# A minibinder for the DUF523 domain-containing protein from Enorma

Target sequence: MRIAVSACLLGERCKYNGGSNLDEGLVAALAEHEVVPICPEVAGGLPTPRLRSEIHGDTVVNEHGVSVDAEFRAGARAELGRALKDGALDGAILQPRSPSCGIGSVYDGTFSGTLVPGDGVFATLLKEQGIPVYVPSEFLELTGHMTERLYFPTKRS

Starting binder sequence: SEEEIRRMAERAANSPEALKELMKRAERGDSEEARIIMKHLLEELRRKGDERLAKEMTKKLLKIIMRKDAEANLRKNRERNQ

Co-folded model of the target and the binder:
Amino acid sequence: MRIAVSACLLGERCKYNGGSNLDEGLVAALAEHEVVPICPEVAGGLPTPRLRSEIHGDTVVNEHGVSVDAEFRAGARAELGRALKDGALDGAILQPRSPSCGIGSVYDGTFSGTLVPGDGVFATLLKEQGIPVYVPSEFLELTGHMTERLYFPTKRS
Amino acid sequence: SEEEIRRMAERAANSPEALKELMKRAERGDSEEARIIMKHLLEELRRKGDERLAKEMTKKLLKIIMRKDAEANLRKNRERNQ
């Protein structure tokens, strides 16, 4: 299958602070699939490092209250276009709570650690295209790569 | 029910015919049912030590689940646009 994946989960140093969110279990679970790394914020022209951003209402703002909504939306469209250039996407695995990639839950725009229901800008665009989206823990659980899920008591007769 | 699926998965791990029937059920139902089938079938196959079949069934069931999720998203999009 061909799967778009938030690049920071693959070890790319593209987070707002210049770090990564490398998930070695996810990388192992993806070994037999074609992986398309994506970073909509970088594709939208935002630097690394950059200020943290959250969705406030329907607008993405940074920690200084400046709108970065145009960059987020342009980057999301550009990354989708790039990812689809070489074939269809069967799904995507996205960084949780991100204003670009969050699924089901995002920060509320107050920079207070408060979560609300919602999706990130790129996650919304993928859903509109009919592309199924997953968080890493959901994909790992599905494929049986969660260690505690594979550990069973042995029966003795 | 999930318990019925768990019992079907036990049989499927030991019988190619039962496995074929379980896979037909995975294709017929929604993605939630396919997820429950995948969970229990992989548990049984790995408990039995059949890692090769577990890998093969992981690929097949994952493809089914993601296709069904894609279909559900497109249906929701059409309903929203009507």

All structures and binding effects described here were inferred by computation, and none was observed in an experiment.

## Binder helix 1 and the far end of helix 4

Step 1 tested E3A, and the variant was predicted to bind about as well as the starting binder. Position 3, in binder helix 1, had no lasting contact with the target as either glutamate or alanine. A salt bridge between binder R35 and target E138 dropped out of the model, for no evident reason. The starting binder remained the working design, meaning the best so far and the basis for each new step.

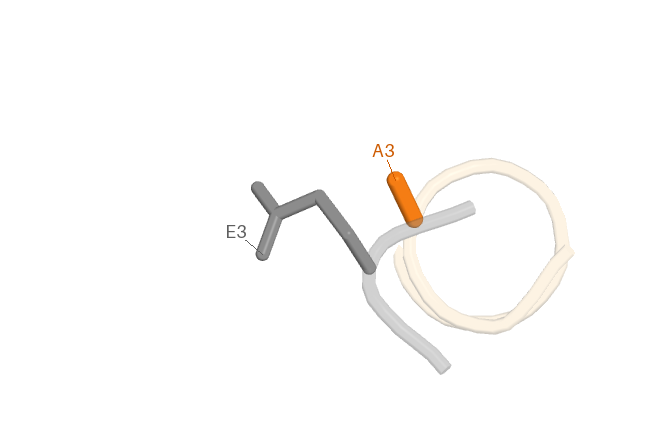
The binder's E3A site, with no target residue near enough to draw; close-ups show old side chains in gray, new ones in orange and target residues in blue. Here and below, any dashes link polar atoms that lie close in one sampled model; the discussion ignores those that don't recur across predictions.

In step 2, predicted affinity after E43M+L74N stayed about level with the working design, and neither mutation was kept. Binder position 43, in helix 3, stayed clear of the target. In helix 4, L74 had rested against target G130, whereas asparagine only grazed Q129 and G130. The leucine's contact therefore seemed to be a minor one.

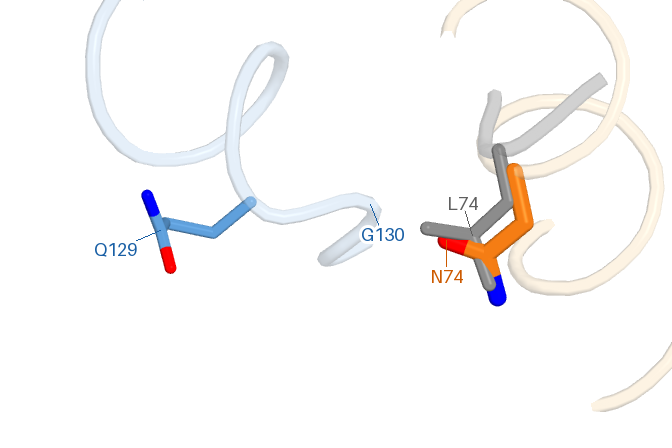
L74N beside target Q129 and G130.

Step 3, D69T+N73I, was a strongly affinity-reducing change in the prediction and was discarded. In binder helix 4, D69 had formed a hydrogen bond with target Y134, and N73 had lain against target G130. The variant could not be placed reliably on the target, so there were no new contacts to read. Threonine and isoleucine both branch close to the backbone, which suits helices poorly, but this step could not separate their effects.

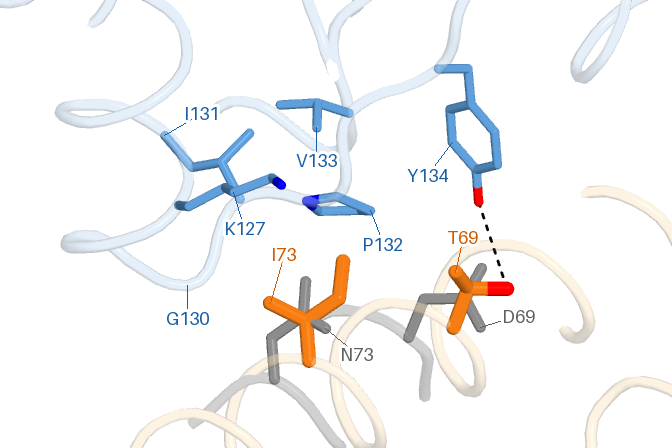
D69T+N73I near target K127 and the stretch from G130 to Y134.

Step 4 made D69H alone, which according to the model greatly decreased binding and was also dropped. Again no dependable complex emerged. Aspartate's compact carboxylate is a good acceptor for a tyrosine hydroxyl, and the larger, mostly uncharged histidine ring probably could not reproduce that arrangement with target Y134.

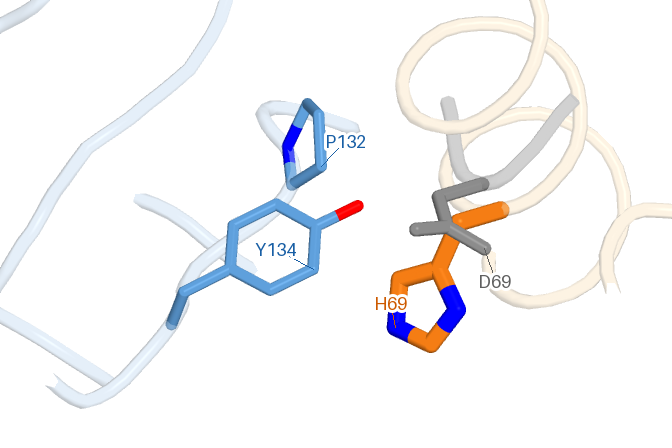
D69H beside target P132 and Y134.

## Around target E32 and L142

With K59W in step 5, the predicted strength of binding shrank, so the lysine stayed. Binder K59, in helix 4, had lain along target E32 and formed a salt bridge with it. Tryptophan touched both E32 and H33 of the target but offered no charge. A bulky ring was apparently a poor trade beside this acidic loop residue.

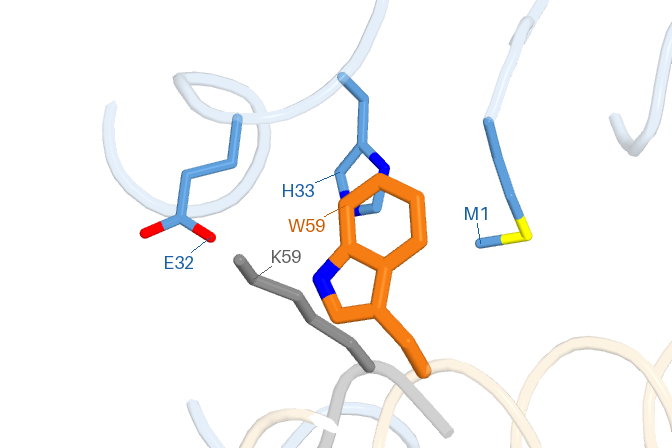
K59W with target M1, E32 and H33.

The M38L+E43R variant of step 6 was predicted to bind more tightly than the working design, and it took over that role. Both positions lie in binder helix 3. L38 sat against target L142 as the methionine had, and R43, like the glutamate, made no sustained contact. Leucine may have fitted the nonpolar surface with less flexibility to lose, or the charge reversal may have helped indirectly. The contacts did not explain the gain, and neither mutation was tested alone.

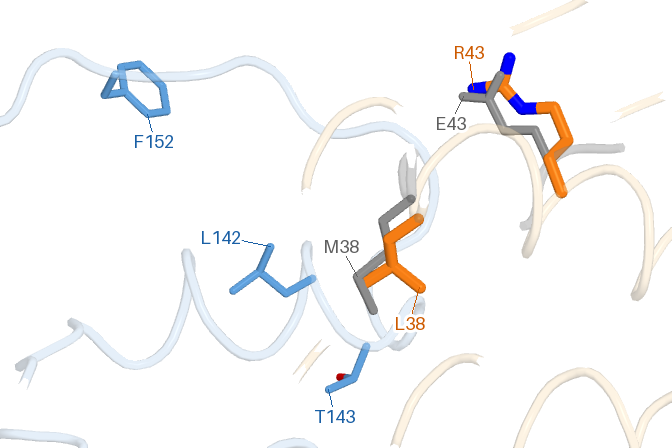
M38L+E43R with target L142, T143 and F152.

After L42S in step 7, computed affinity was roughly maintained, and the working design stood. Binder L42, in helix 3, had only brushed target L142, T143 and G144, and the smaller serine lost touch with them. Binder R46 also lost its hydrogen bond to the backbone of target G144. Since the losses cost so little, this edge of the interface appeared to contribute modestly.

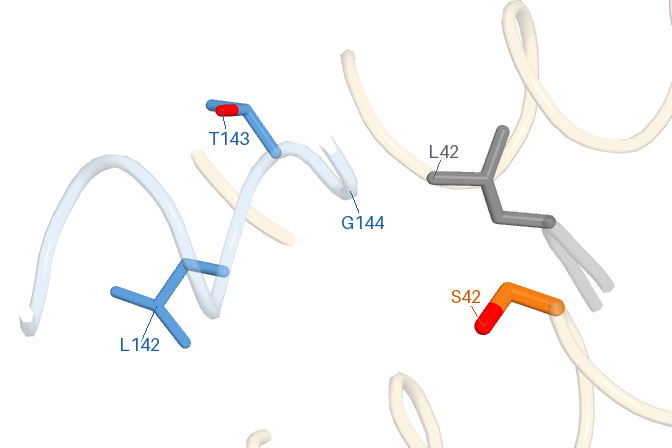
L42S near target L142, T143 and G144.

## Between target M1 and Y134

Step 8, M66F, was modelled as an affinity-enhancing change and joined the working design. Binder M66, in helix 4, had touched target M1 and Y134. Phenylalanine kept those partners and also reached target I3, D90, G91 and F139. The broad, rigid ring probably filled this largely nonpolar patch more completely than the slender methionine had. As the only mutation in the step, it could be credited with the gain.

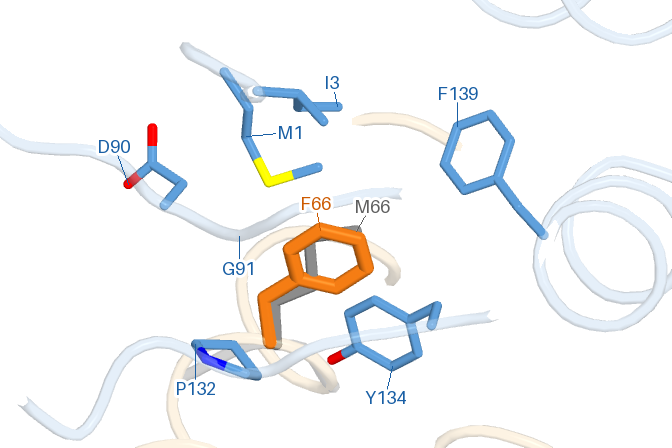
M66F among target M1, I3, D90, G91, Y134 and F139.

In step 9, the model indicated that K63Y+F66K sharply decreased binding, and the pair was rejected. Binder K63 had leaned on target M1, next to the patch covered by F66, and the variant had no trustworthy position on the target. Replacing the ring with a charged side chain among nonpolar neighbours was a plausible cause, since burying a charge strips away its water. A contribution from K63Y could not be excluded.

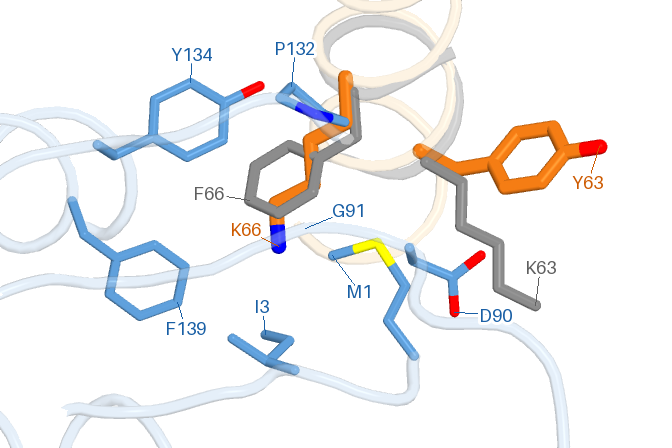
K63Y+F66K laid onto the earlier design's pose, with target M1, I3, D90, G91, Y134 and F139.

For R35L in step 10, the expected strength of binding fell steeply, and arginine was retained. From binder helix 3, R35 had formed a salt bridge with target E138 while lying against target L142. The shorter, uncharged leucine held neither contact. Binder L38 also came away from target L142, and binder K59 from target E32. New contacts from binder R46 to target T143 and G144, and a salt bridge from binder K55 to target E32, did not compensate. Because the E138 bridge had lapsed harmlessly in step 1, arginine's reach and its contact with L142 may have mattered along with its charge.

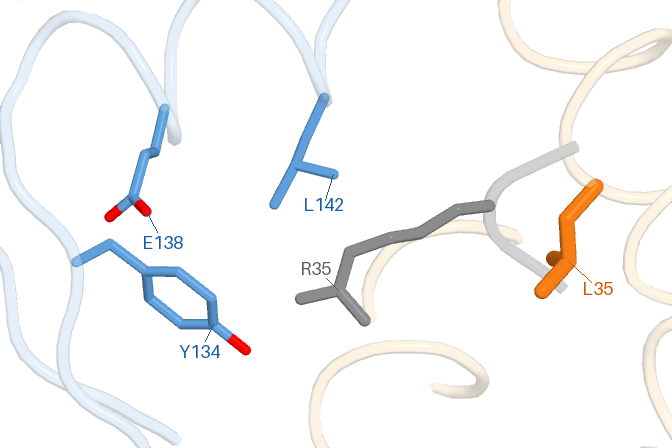
R35L with target Y134, E138 and L142.

The D69N+A70P variant of step 11 was predicted to bind far more weakly than the working design and was set aside. Binder D69 had supplied the hydrogen bond to target Y134, and A70 had sat against target P132. No credible complex was found after the change. Asparagine removed the charge at 69, while proline, which lacks a backbone NH, could have distorted helix 4. Either might have been enough.

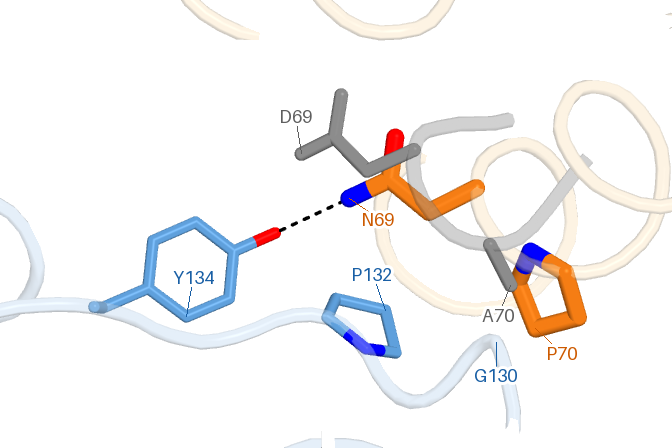
D69N+A70P beside target G130, P132 and Y134.

## Where helices 3 and 4 meet target H33 and T143

In step 12, predicted affinity dropped greatly after L42F+L62Y, and neither mutation was carried forward. Binder F42 merely skimmed target G144. In helix 4, L62 had nestled among target M1, F139 and L142. Tyrosine kept M1 and L142, added T143 and H33, and hydrogen-bonded to H33, but it no longer touched F139. Binder R35 lost target L142, binder K59 lost target E32, and binder F66 lost target I3, suggesting that the added bulk had unsettled the surrounding fit.

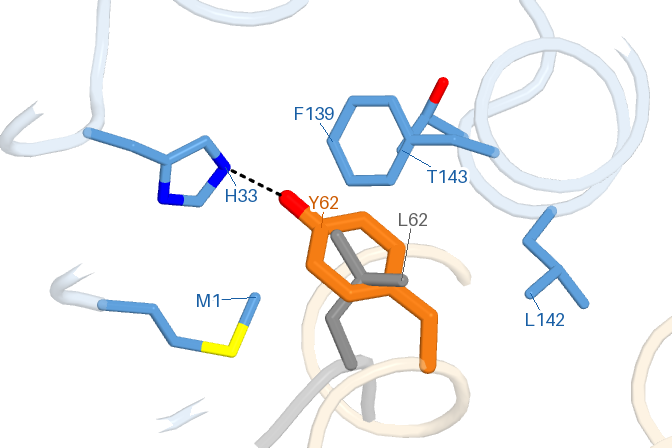
L62Y with target M1, H33, F139, L142 and T143.

Step 13, R46N+L62S, was computed to be a severely affinity-reducing change and was not adopted. The model could not settle on a bound arrangement. Binder R46, in helix 3, had been in only light contact with target T143 and G144, so suspicion fell mainly on position 62, though it was not isolated. A small, polar serine would leave the nonpolar surface of target M1, F139 and L142 poorly covered.

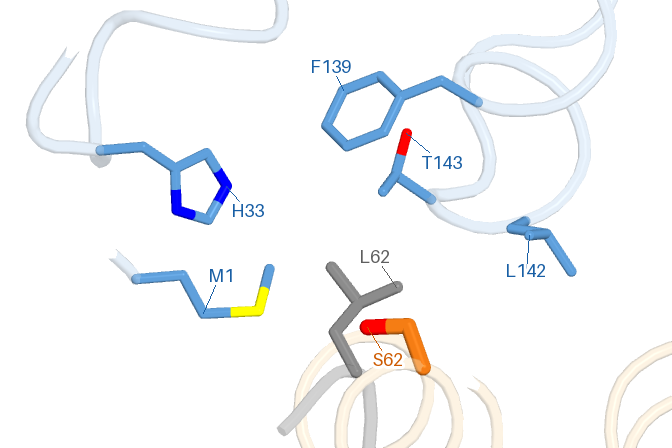
L62S with target M1, H33, F139, L142 and T143.

According to the model, K59N in step 14 left binding essentially unaffected, and the working design kept its lysine. Binder K59 had rested on target E32, while asparagine made only glancing contact with E32 and H33. Binder K55 gained a salt bridge to E32, which may have made up the difference. Taken with step 5, this suggested that lysine was replaceable here and that tryptophan had suffered from its bulk or from lacking such compensation.

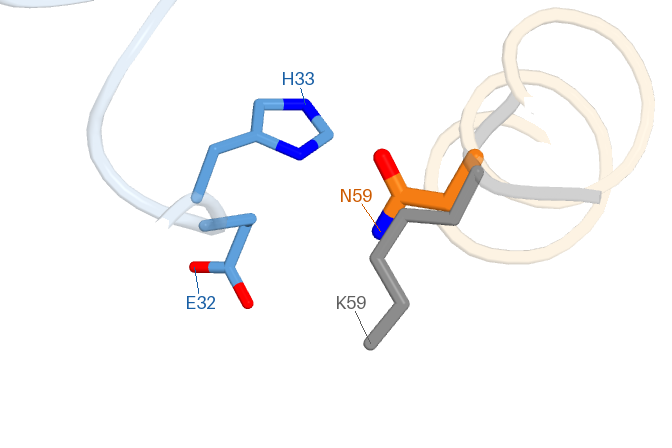
K59N beside target E32 and H33.

With R46K+L62K in step 15, the predicted strength of binding shrank drastically, and both mutations were dropped. No convincing complex was obtained. Lysine preserved the charge at binder position 46, which had only skirted target T143 and G144, but at 62 it introduced a charge where leucine had met target M1, F139 and L142. That seemed the likelier problem, although the two mutations were tested only together.

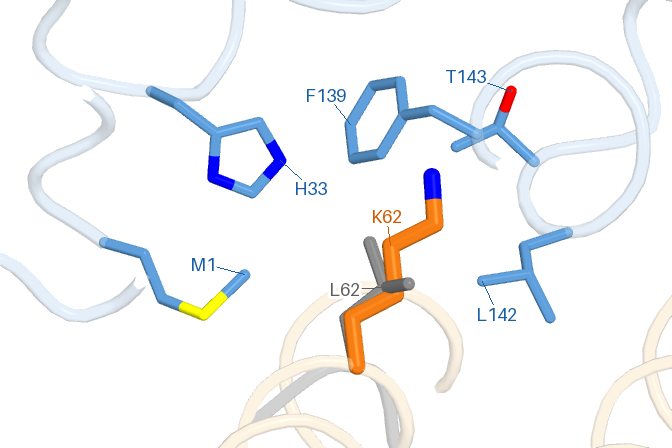
L62K laid onto the earlier design's pose, with target M1, H33, F139, L142 and T143.

Step 16 tested L62Y alone, and the variant was expected to bind much less tightly than the working design, which kept its leucine. As in step 12, tyrosine gave up target F139 for T143 and H33, with a hydrogen bond to H33. Binder I65 gained contact with target L142, but binder F66 pulled away from target I3 and D90. L62Y was thus sufficient for a large predicted loss without L42F. An extra hydrogen bond apparently could not repay the disturbed fit of the neighbouring phenylalanine.

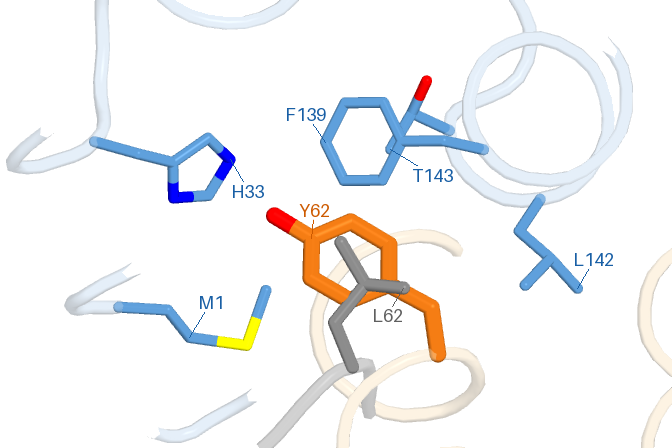
L62Y alone, with target M1, H33, F139, L142 and T143.

## The target loop at G130

In step 17, computed affinity increased after N73L, and the mutation entered the working design. Binder N73, in helix 4, had touched target G130, whereas leucine spread across K127, G130 and P132. Binder R46 also gained a hydrogen bond to the backbone of target T143. Leucine favors helices, and it probably suited the proline ring and the hydrocarbon part of the lysine better than an amide did. This hinted that the loss in step 3 came from D69T or from isoleucine's shape, rather than from a nonpolar residue at 73 as such.

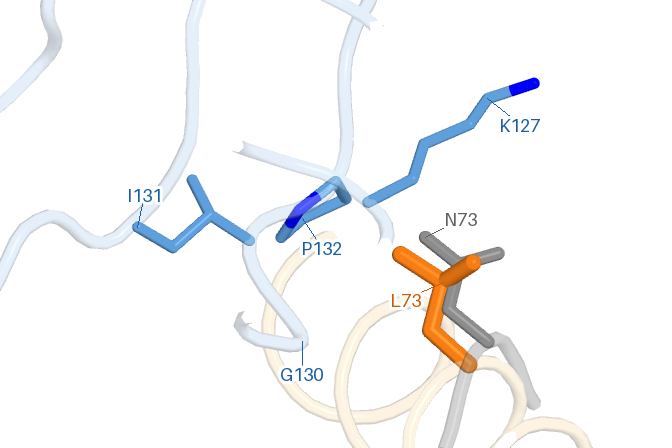
N73L with target K127, G130, I131 and P132.

## What this target wants from a binder

The best design overall carried M38L+E43R+M66F+N73L. It was predicted to bind far better than the starting binder, with a confidently modelled interface.

Final binder sequence: SEEEIRRMAERAANSPEALKELMKRAERGDSEEARIILKHLLRELRRKGDERLAKEMTKKLLKIIFRKDAEALLRKNRERNQ

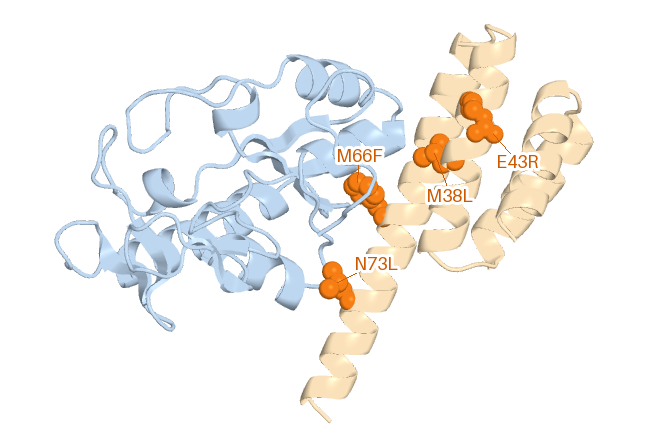
The whole final complex, with the target in pale blue, the binder in pale orange and the side chains that differ from the start as orange spheres.

The predictions favored a nonpolar core on binder helix 4, with shape mattering at each position. They favored leucine at 62 against target M1, F139 and L142, phenylalanine at 66 in the patch lined by target M1, I3, Y134 and F139, and leucine at 73 over target K127, G130 and P132. Around this core, they favored aspartate at binder position 69 for target Y134, and arginine at 35 for target E138 and L142. Binder L38 also covered target L142, though its benefit was seen only together with R43.

Binder positions 3, 42 and 74 tolerated the smaller or more polar residues tried, and 59 accepted asparagine. The predictions argued against tryptophan at 59, tyrosine at 62, leucine at 35 and histidine at 69. Less directly, because these came in pairs, they also disfavored serine or lysine at 62, lysine at 66, threonine or asparagine at 69, and proline at 70.